# Reading a Nanobody Interface, One Change at a Time

Target, a pyridoxamine 5'-phosphate oxidase family protein from Chloroflexota: MKQITRNIDLNAARDLLERVPRACIAFAHDDEPWAQPVALVWHDNRYRVGIPQTADLQPDSGQEVVLLVDEGIYFFDLRAIYIRGHVQPTEAPTNVPSGYTWFELLPLKTVAWDYGTLREVNDER

Starting design, a nanobody numbered straight along its chain: EVQLVESGGGLVQTGDSLRLSCAASGSTVDFYAQAWFRQAPGKQRELVARVFSDGSTEYADFAKVRFTISRDTAKQTVYLQMSSLRPEDTAVYYCAVFWGTFGYWGQGTQVTVSS

Folding the sequences together gives this model.
Amino acid sequence: MKQITRNIDLNAARDLLERVPRACIAFAHDDEPWAQPVALVWHDNRYRVGIPQTADLQPDSGQEVVLLVDEGIYFFDLRAIYIRGHVQPTEAPTNVPSGYTWFELLPLKTVAWDYGTLREVNDER
Amino acid sequence: EVQLVESGGGLVQTGDSLRLSCAASGSTVDFYAQAWFRQAPGKQRELVARVFSDGSTEYADFAKVRFTISRDTAKQTVYLQMSSLRPEDTAVYYCAVFWGTFGYWGQGTQVTVSS
């Protein structure tokens, strides 16, 4: 029996990392979920996340967060990249506006998916 | 800050070739994803071609055979070579570079292809 998934290879969604339509992080604060729209710059396989300095909260250094990068207006054109990892403070990337506090995300798990595409999953270990 | 200036547009006839140029200033062009888009009157802006930071390319279906994107990092310039032009290629052509969340666009150059 075939298994069907919307997961795709990360290289098939690479444009979401080079042209970031929108990005958000989620992290815990006082046992409550917090979500924050962020800037993202991906270069040399480094994920640098810019949190607006006006944001109510910043994650702690070393804290586990989830980064979601996504695109689409209608569900048939939705694509996303999910990245779980730890953040640590870093210098701002070149050629970015002021007004952000920058963190590097060190990934633990990355998943990409595309709601406009069904694909067969082979179970490989 | 990155600034983009397109050039090379104009009025040409069906079957002609045209080379568009996009000069970038500011940071080095070679670590940005770069693209050409076009917008015809009354239509949405559409991708023509892009080059990723690693140098690989992607083309819209209508462009795959007739158009070539390239870049010259020494001149900080991105090109779109267009051949076998048709009246339906008439549009304003925009250069864009993307640096993650941050995108920079040129003002556009008009290409008009007459019958």
């Amino acid at each position: 029996m075939k298994q069907i998934t919307r997961n795709i290879d990360l290289n098939a969604a690479r444009d979401l990392l080079e042209r970031v339509p929108r990005a958000c992080i989620a992290f815990a604060h006082d046992d409550e979920p917090w979500a924050q729209p962020v800037a993202l710059v991906w270069h040399d396989n480094r994920y640098r996340v810019g949190i607006p300095q006006t944001a109510d909260l910043q994650p702690d250094s070393g804290q586990e967060v989830v980064l979601l990068v996504d695109e689409g207006i209608y569900f048939f054109d939705l694509r996303a990249i999910y990245i779980r990892g730890h953040v640590q403070p870093t210098e701002a990337p070149t050629n970015v506006p002021s007004g952000y506090t920058w963190f590097e995300l060190l990934p633990l798990k990355t998943v990409a998916w595309d709601y406009g595409t069904l694909r067969e999953v082979n179970d490989e270990r | 800050e990155v600034q983009l200036v397109e050039s090379g547009g104009g009025l040409v006839q069906t079957g002609d070739s045209l080379r568009l140029s996009c000069a970038a200033s500011g940071s080095t062009v070679d670590f940005y994803a770069q693209a050409w888009f076009r917008q015809a009157p009354g239509k949405q802006r559409e991708l023509v071609a892009r080059v990723f930071s690693d140098g690989s390319t992607e083309y819209a279906d209508f462009a795959k055979v007739r158009f070539t994107i390239s870049r010259d990092t020494a001149k900080q310039t991105v090109y779109l070579q267009m051949s076998s032009l048709r009246p339906e290629d008439t549009a304003v052509y925009y250069c864009a570079v993307f640096w993650g969340t941050f995108g920079y666009w040129g003002q556009g150059t008009q290409v008009t292809v007459s019958s």

The structures and effects described here all come from a computational model; they are likely, but no experiment has verified them.

## The CDR3 loop

What happens if the binder's Gly100, in CDR3, becomes arginine: G100R? The mutant is predicted to bind far more weakly than the starting design, which stays the reference. Gly100 has no side chain to offer; its backbone hydrogen-bonds with the backbone of the target's Glu18. The model finds no reliable placement for the arginine mutant. Arginine's charge is opposite to that of Glu18, so size is the likelier problem: a long side chain now sits where there was none.

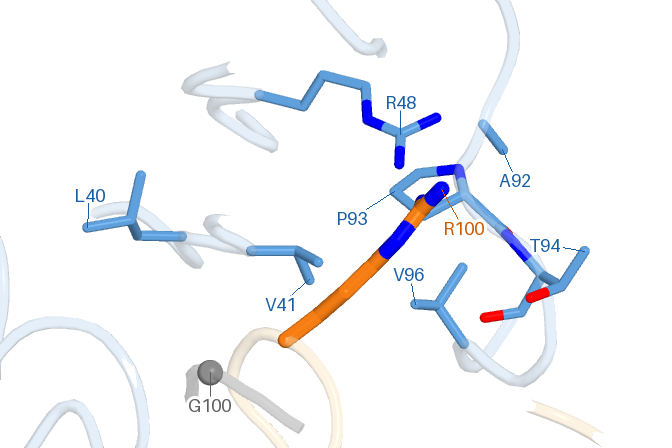
Close-up of G100R laid onto the earlier pose, with the old side chain gray, the new one orange, and target residues including Leu40, Val41 and Thr94 blue. The close-ups each come from a single predicted structure, whose polar contacts are dashed; only those that persist from model to model count as bonds in the text.

Next door are two aromatic residues. What if both are exchanged for other aromatics, F98W and W99Y? This pair is predicted to impair binding, and the reference is kept. In the reference, the binder's Phe98 lies against the target's Arg19, while Trp99 covers Val41, His43 and Asn95 and its side chain hydrogen-bonds to the backbone of Thr94. The mutant has no dependable modelled pose. Tyrosine has a smaller ring system than tryptophan and may cover less, but the two changes cannot be told apart.

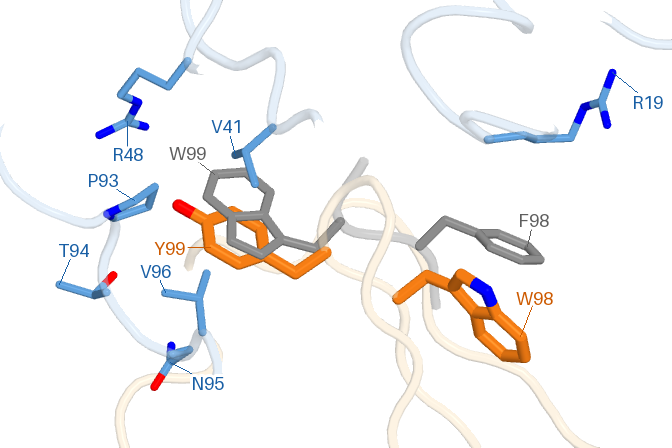
Close-up of W99Y and F98W beside the target's Arg19, Val41, Thr94 and Asn95.

What about T101K together with F102T, further along the loop? Here the predicted loss is large, and the reference does not change. Thr101 touches the target's Ala39 and bonds to the backbone of Leu40 through both its own backbone and its side chain. Phe102 nestles among Ala39, Val41, Val96, Pro97, Tyr100 and Trp102. With both replaced, the model cannot settle on a pose. Small, polar threonine probably fills that mostly nonpolar pocket poorly, though lysine may share the blame.

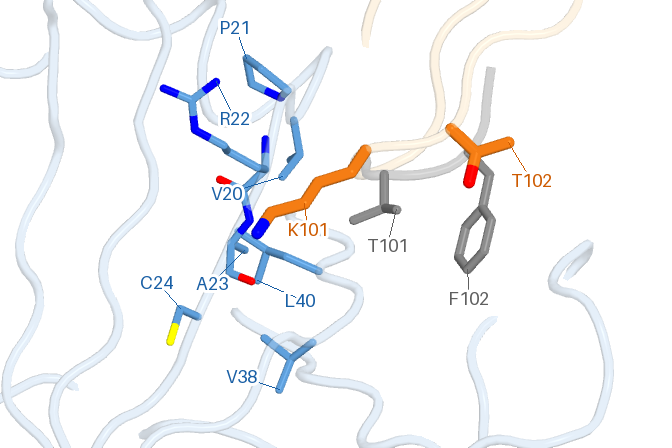
Close-up of F102T and T101K laid onto the earlier pose, near the target's Val20, Val38 and Leu40.

Could a greasy but non-aromatic residue serve at 102? Take F102L, paired with S27A in CDR1. The mutant comes out far behind in the prediction, so the reference stands. The binder's Ser27 had hydrogen-bonded to the target's Asn95, which alanine's side chain cannot do; leucine, for its part, brings no aromatic ring to the pocket. Again no pose is trustworthy, and this pair alone doesn't say which change matters more.

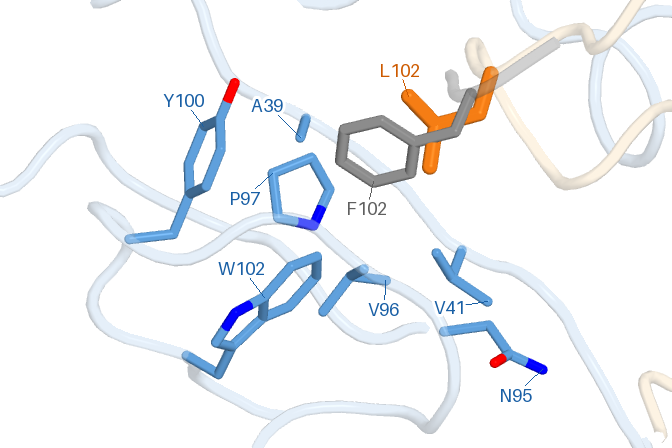
Close-up of F102L laid onto the earlier pose, among the target's Val41, Pro97, Tyr100 and Trp102.

And if Phe98 gains only a hydroxyl while Gly100 gains a nonpolar side chain, as in F98Y with G100L? The predicted effect is strongly negative, and the reference remains. Phe98's contact with the target's Arg19 and Gly100's backbone bond with Glu18 are both put in doubt, because the model has no firm pose. Leucine, like arginine before it, adds bulk at position 100, which may be the trouble, but the pairing leaves that open.

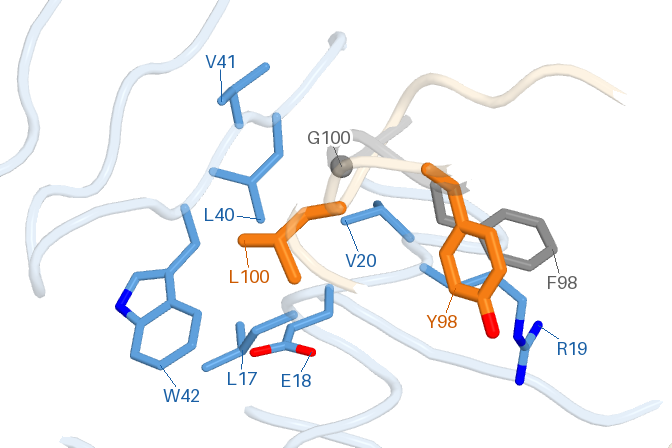
Close-up of G100L and F98Y laid onto the earlier pose, near the target's Glu18, Arg19 and Leu40.

## CDR2, and the two ends of the Asn95 contact

How much does the large ring of the binder's Phe52, in CDR2, contribute? Try F52S. The predicted effect is close to nil, and the reference is retained. Phe52 leans on the target's Arg14, Asp15 and Glu18; Ser52 only grazes Glu18. Meanwhile the neighbouring Ser53 of the binder picks up a hydrogen bond to Arg14, a polar contact that may offset the lost packing.

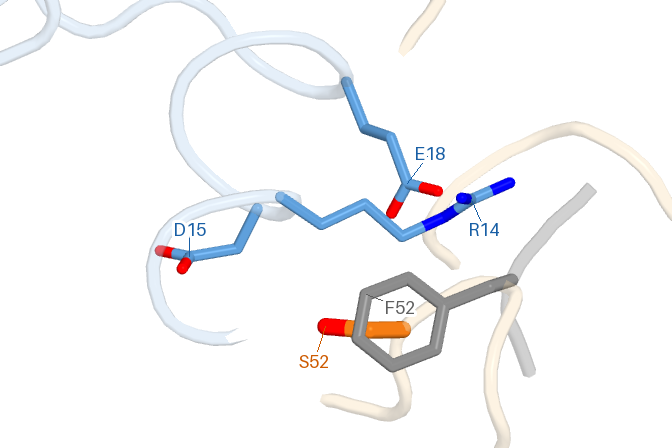
Close-up of F52S beside the target's Arg14, Asp15 and Glu18.

What do two charges do, S27D in CDR1 and T101R in CDR3? The mutant is predicted to bind much more weakly, leaving the reference in place. Ser27 started with a hydrogen bond to the target's Asn95, and Thr101 with its contacts to Ala39 and Leu40; no pose is now clear enough to show what survives. Arginine is much larger than threonine and charged, as lysine was, so it may not fit beside Ala39. The role of Asp27 is unresolved.

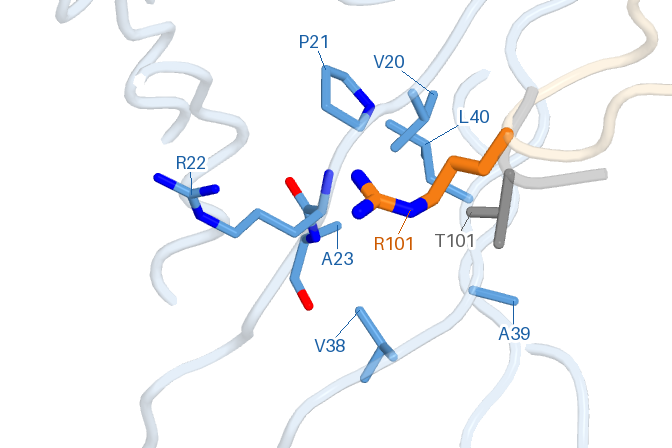
Close-up of T101R laid onto the earlier pose, near the target's Val38, Ala39 and Leu40.

Does the binder need the hydroxyl of Tyr104, at the end of CDR3? Consider Y104L. Binding is predicted to stay about level, and the reference is unchanged. Tyr104's side chain hydrogen-bonds to the backbone of the target's Asn95; Leu104 cannot, and holds no lasting contact. Ser27's bond to Asn95 disappears too. Two lost bonds without a predicted penalty is a result the contacts do not explain.

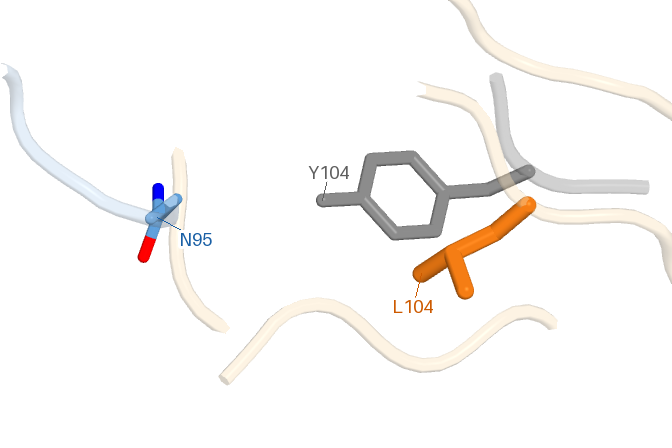
Close-up of Y104L beside the target's Asn95.

## CDR1 against the Glu18–Arg19 stretch

The binder's Ala33, in CDR1, just brushes the target's Glu18. What if it grows longer, as in A33M? The mutant is predicted to improve binding and becomes the new reference. Met33 now packs against both Glu18 and Arg19. The likely reason is reach: a longer, flexible, nonpolar side chain covers more of these two residues than alanine's single methyl group.

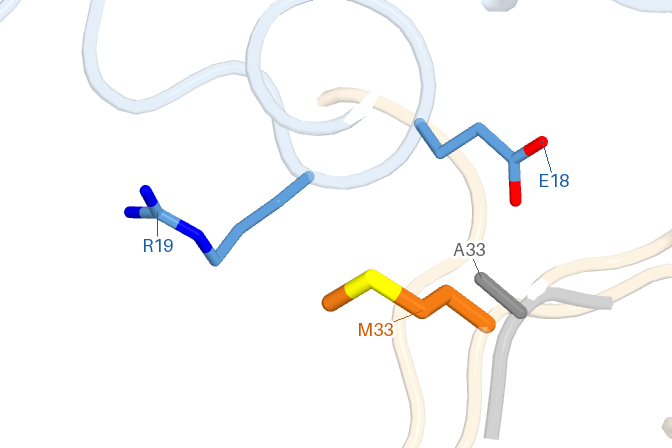
Close-up of A33M beside the target's Glu18 and Arg19.

With Met33 in place, what follows from D54W in CDR2 and G100E in CDR3? A large predicted loss, so the reference holds. Asp54 forms a salt bridge with the target's Arg14, and uncharged tryptophan cannot replace it. Glu100 puts a side chain where the glycine had none, and no convincing pose emerges. Either change could be at fault.

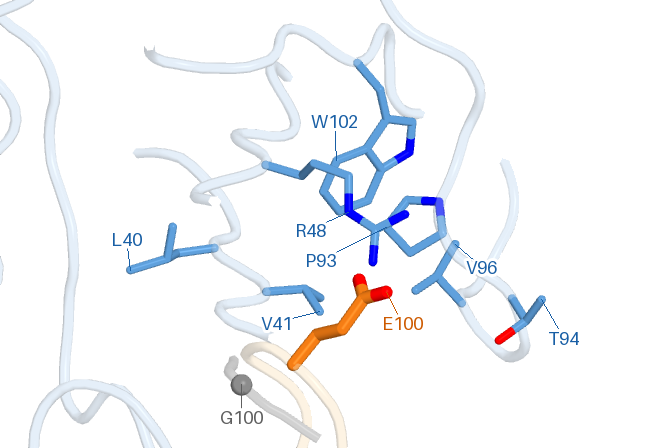
Close-up of G100E laid onto the earlier pose, near the target's Leu40, Val41 and Trp102.

Now take F102L by itself: what does leucine do without a companion change? On its own, it is predicted to impair binding severely, and the reference stays put. Phe102 still fills the pocket of Ala39, Val41, Val96, Pro97, Tyr100 and Trp102, and the leucine mutant has no well-defined pose. The likely lesson is that this pocket favors an aromatic ring over a smaller nonpolar side chain. Serine 27 is intact here, so its loss isn't needed for the damage.

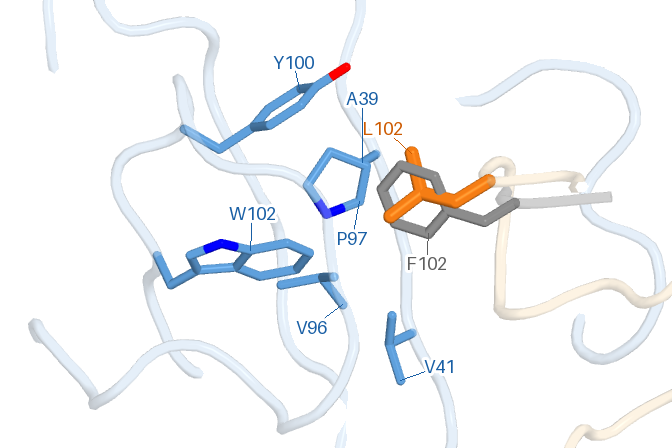
Close-up of F102L among the target's Val41, Val96, Pro97, Tyr100 and Trp102.

Would proline do at 33 if phenylalanine stood at 100, in M33P with G100F? This mutant falls far behind in the prediction, and the reference is not replaced. Met33's packing on the target's Glu18 and Arg19 and Gly100's backbone bond with Glu18 can no longer be placed with assurance. Phenylalanine is another bulky newcomer at 100, a plausible cause, while proline is shorter and stiffer than methionine. The pair does not separate them.

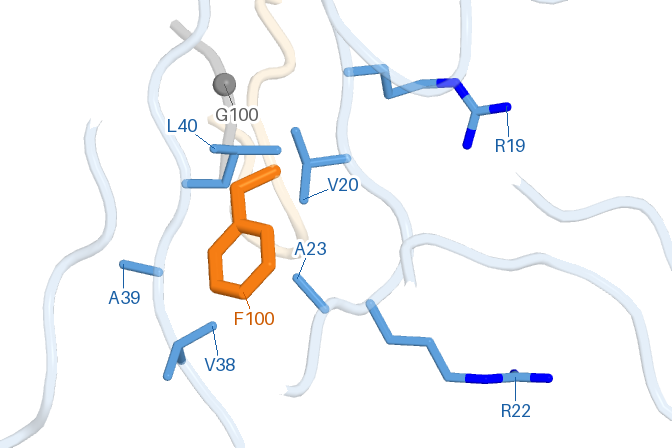
Close-up of G100F laid onto the earlier pose, near the target's Arg19, Val20 and Leu40.

## Where CDR2 and CDR3 flank the helix

Can a positive charge at 53 exploit the target's Glu18? S53R tests this alongside F98W. The predicted effect is heavily negative; the reference carries on. Arg53 does form a salt bridge with Glu18, but Ser53's hydrogen bonds to Arg14 and Glu18 are gone, Trp98 has no stable contact, and the whole binder shifts. Phe31 leaves the target's His43, Tyr32 trades its bond to Asn95 for packing on Glu18, Met33 leaves Arg19, and Val2 newly meets Asn95. One new charge pair apparently does not repay these losses.

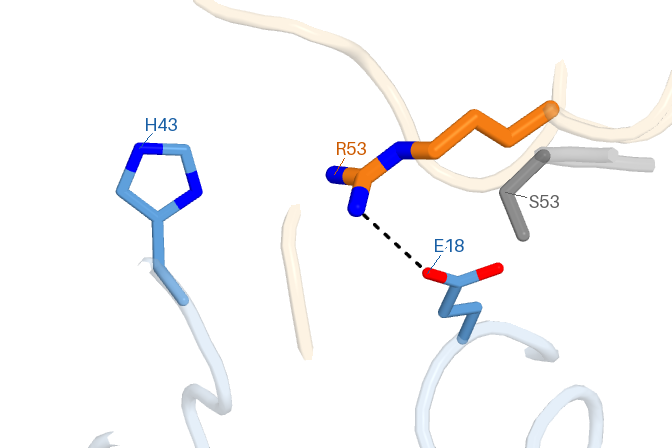
Close-up of S53R, with the old binder laid onto the new pose, near the target's Glu18 and His43.

## The tip of CDR1

What if two aromatic residues in CDR1 turn polar, F31N and Y32K? The mutant comes out ahead in the prediction and is the new reference. Asn31 still packs on the target's His43, as Phe31 did, but Lys32 gives up Tyr32's hydrogen bond to Asn95 and hardly meets Glu18. Elsewhere, Met33 reaches Asp15, Gly100 gains a backbone bond with Val20, and the binder's Arg50 no longer crowds the like-charged Arg19. Relief of that repulsion may help; how the two changes divide the credit is unknown.

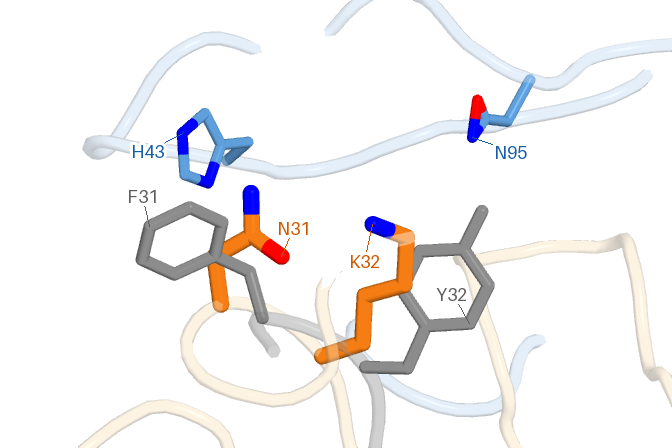
Close-up of F31N and Y32K near the target's His43 and Asn95.

Back in CDR2, could tyrosine stand in for Asp54 while leucine replaces Phe98: D54Y with F98L? The pair is predicted to bind far more weakly, and the reference survives. Tyrosine, normally uncharged, cannot restore Asp54's salt bridge to the target's Arg14, which probably hurts. Leucine also gives up the ring that rested on Arg19. No pose is secure, and the shares of blame stay unknown.

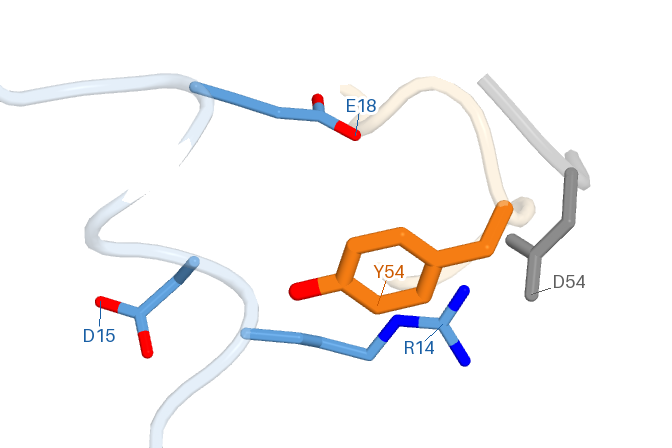
Close-up of D54Y beside the target's Arg14, Asp15 and Glu18.

Finally, what do G26D and K32H do at the start and tip of CDR1? They bring a predicted gain, and this mutant becomes the reference. Gly26 had used its backbone to hydrogen-bond with the target's Asn95; Asp26 does so with its side chain. His32, like Lys32, scarcely meets Glu18. Met33's backbone gains a bond to Glu18 as its packing on Asp15 goes, and Trp99 lets go of Val41 and His43. With gains and losses mixed, the contacts don't clearly account for the improvement.

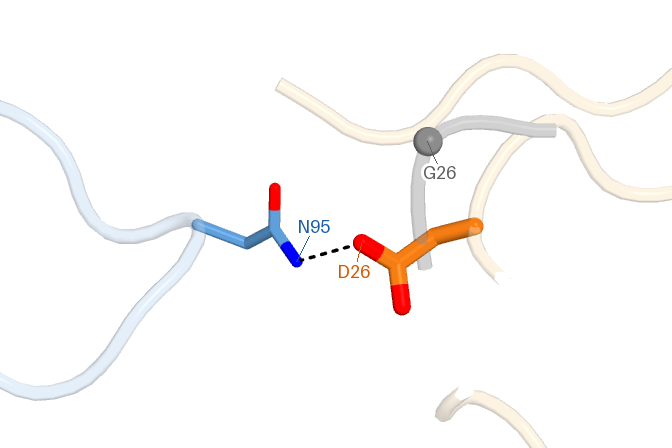
Close-up of G26D, with the old binder laid onto the new pose, beside the target's Asn95.

## The whole interface

This last reference is the best design overall, carrying G26D, F31N, Y32H and A33M, with a large predicted gain over the start: EVQLVESGGGLVQTGDSLRLSCAASDSTVDNHMQAWFRQAPGKQRELVARVFSDGSTEYADFAKVRFTISRDTAKQTVYLQMSSLRPEDTAVYYCAVFWGTFGYWGQGTQVTVSS

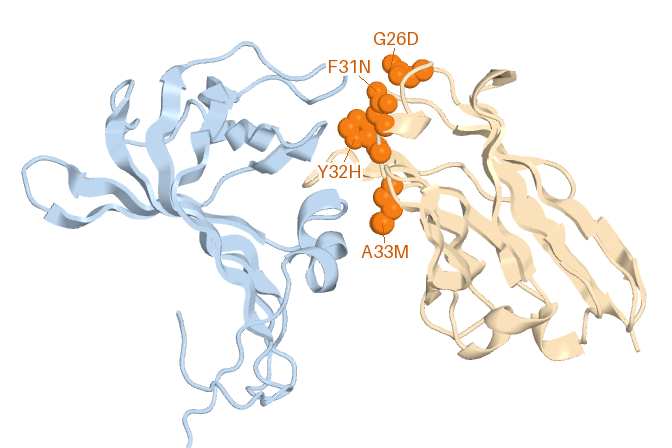
The whole final complex, with the target pale blue, the binder pale orange, and the side chains that differ from the start shown as orange spheres.

## What this target wants from a binder

The predictions most clearly favor phenylalanine at 102, in the pocket around the target's Tyr100 and Trp102; leucine alone is enough to spoil it. They favor glycine at 100, where arginine alone does great harm and every other side chain tried comes with a large loss, though in pairs. At 33, a long, nonpolar methionine suits Glu18 and Arg19 better than alanine.

Other lessons are less certain, because the changes came in pairs. Keep threonine at 101, and avoid lysine or arginine there. Keep aspartate at 54 to pair with Arg14, and phenylalanine at 98 against Arg19. Trp99 and Ser53 are also safer left alone. In CDR1, Asp26, Asn31 and His32 belong to favored combinations, but their separate worth is unknown, as is that of Ser27.

Phe52 and Tyr104 look more forgiving: serine and leucine, respectively, cost little in the prediction. A visible contact, then, isn't always one the binder depends on.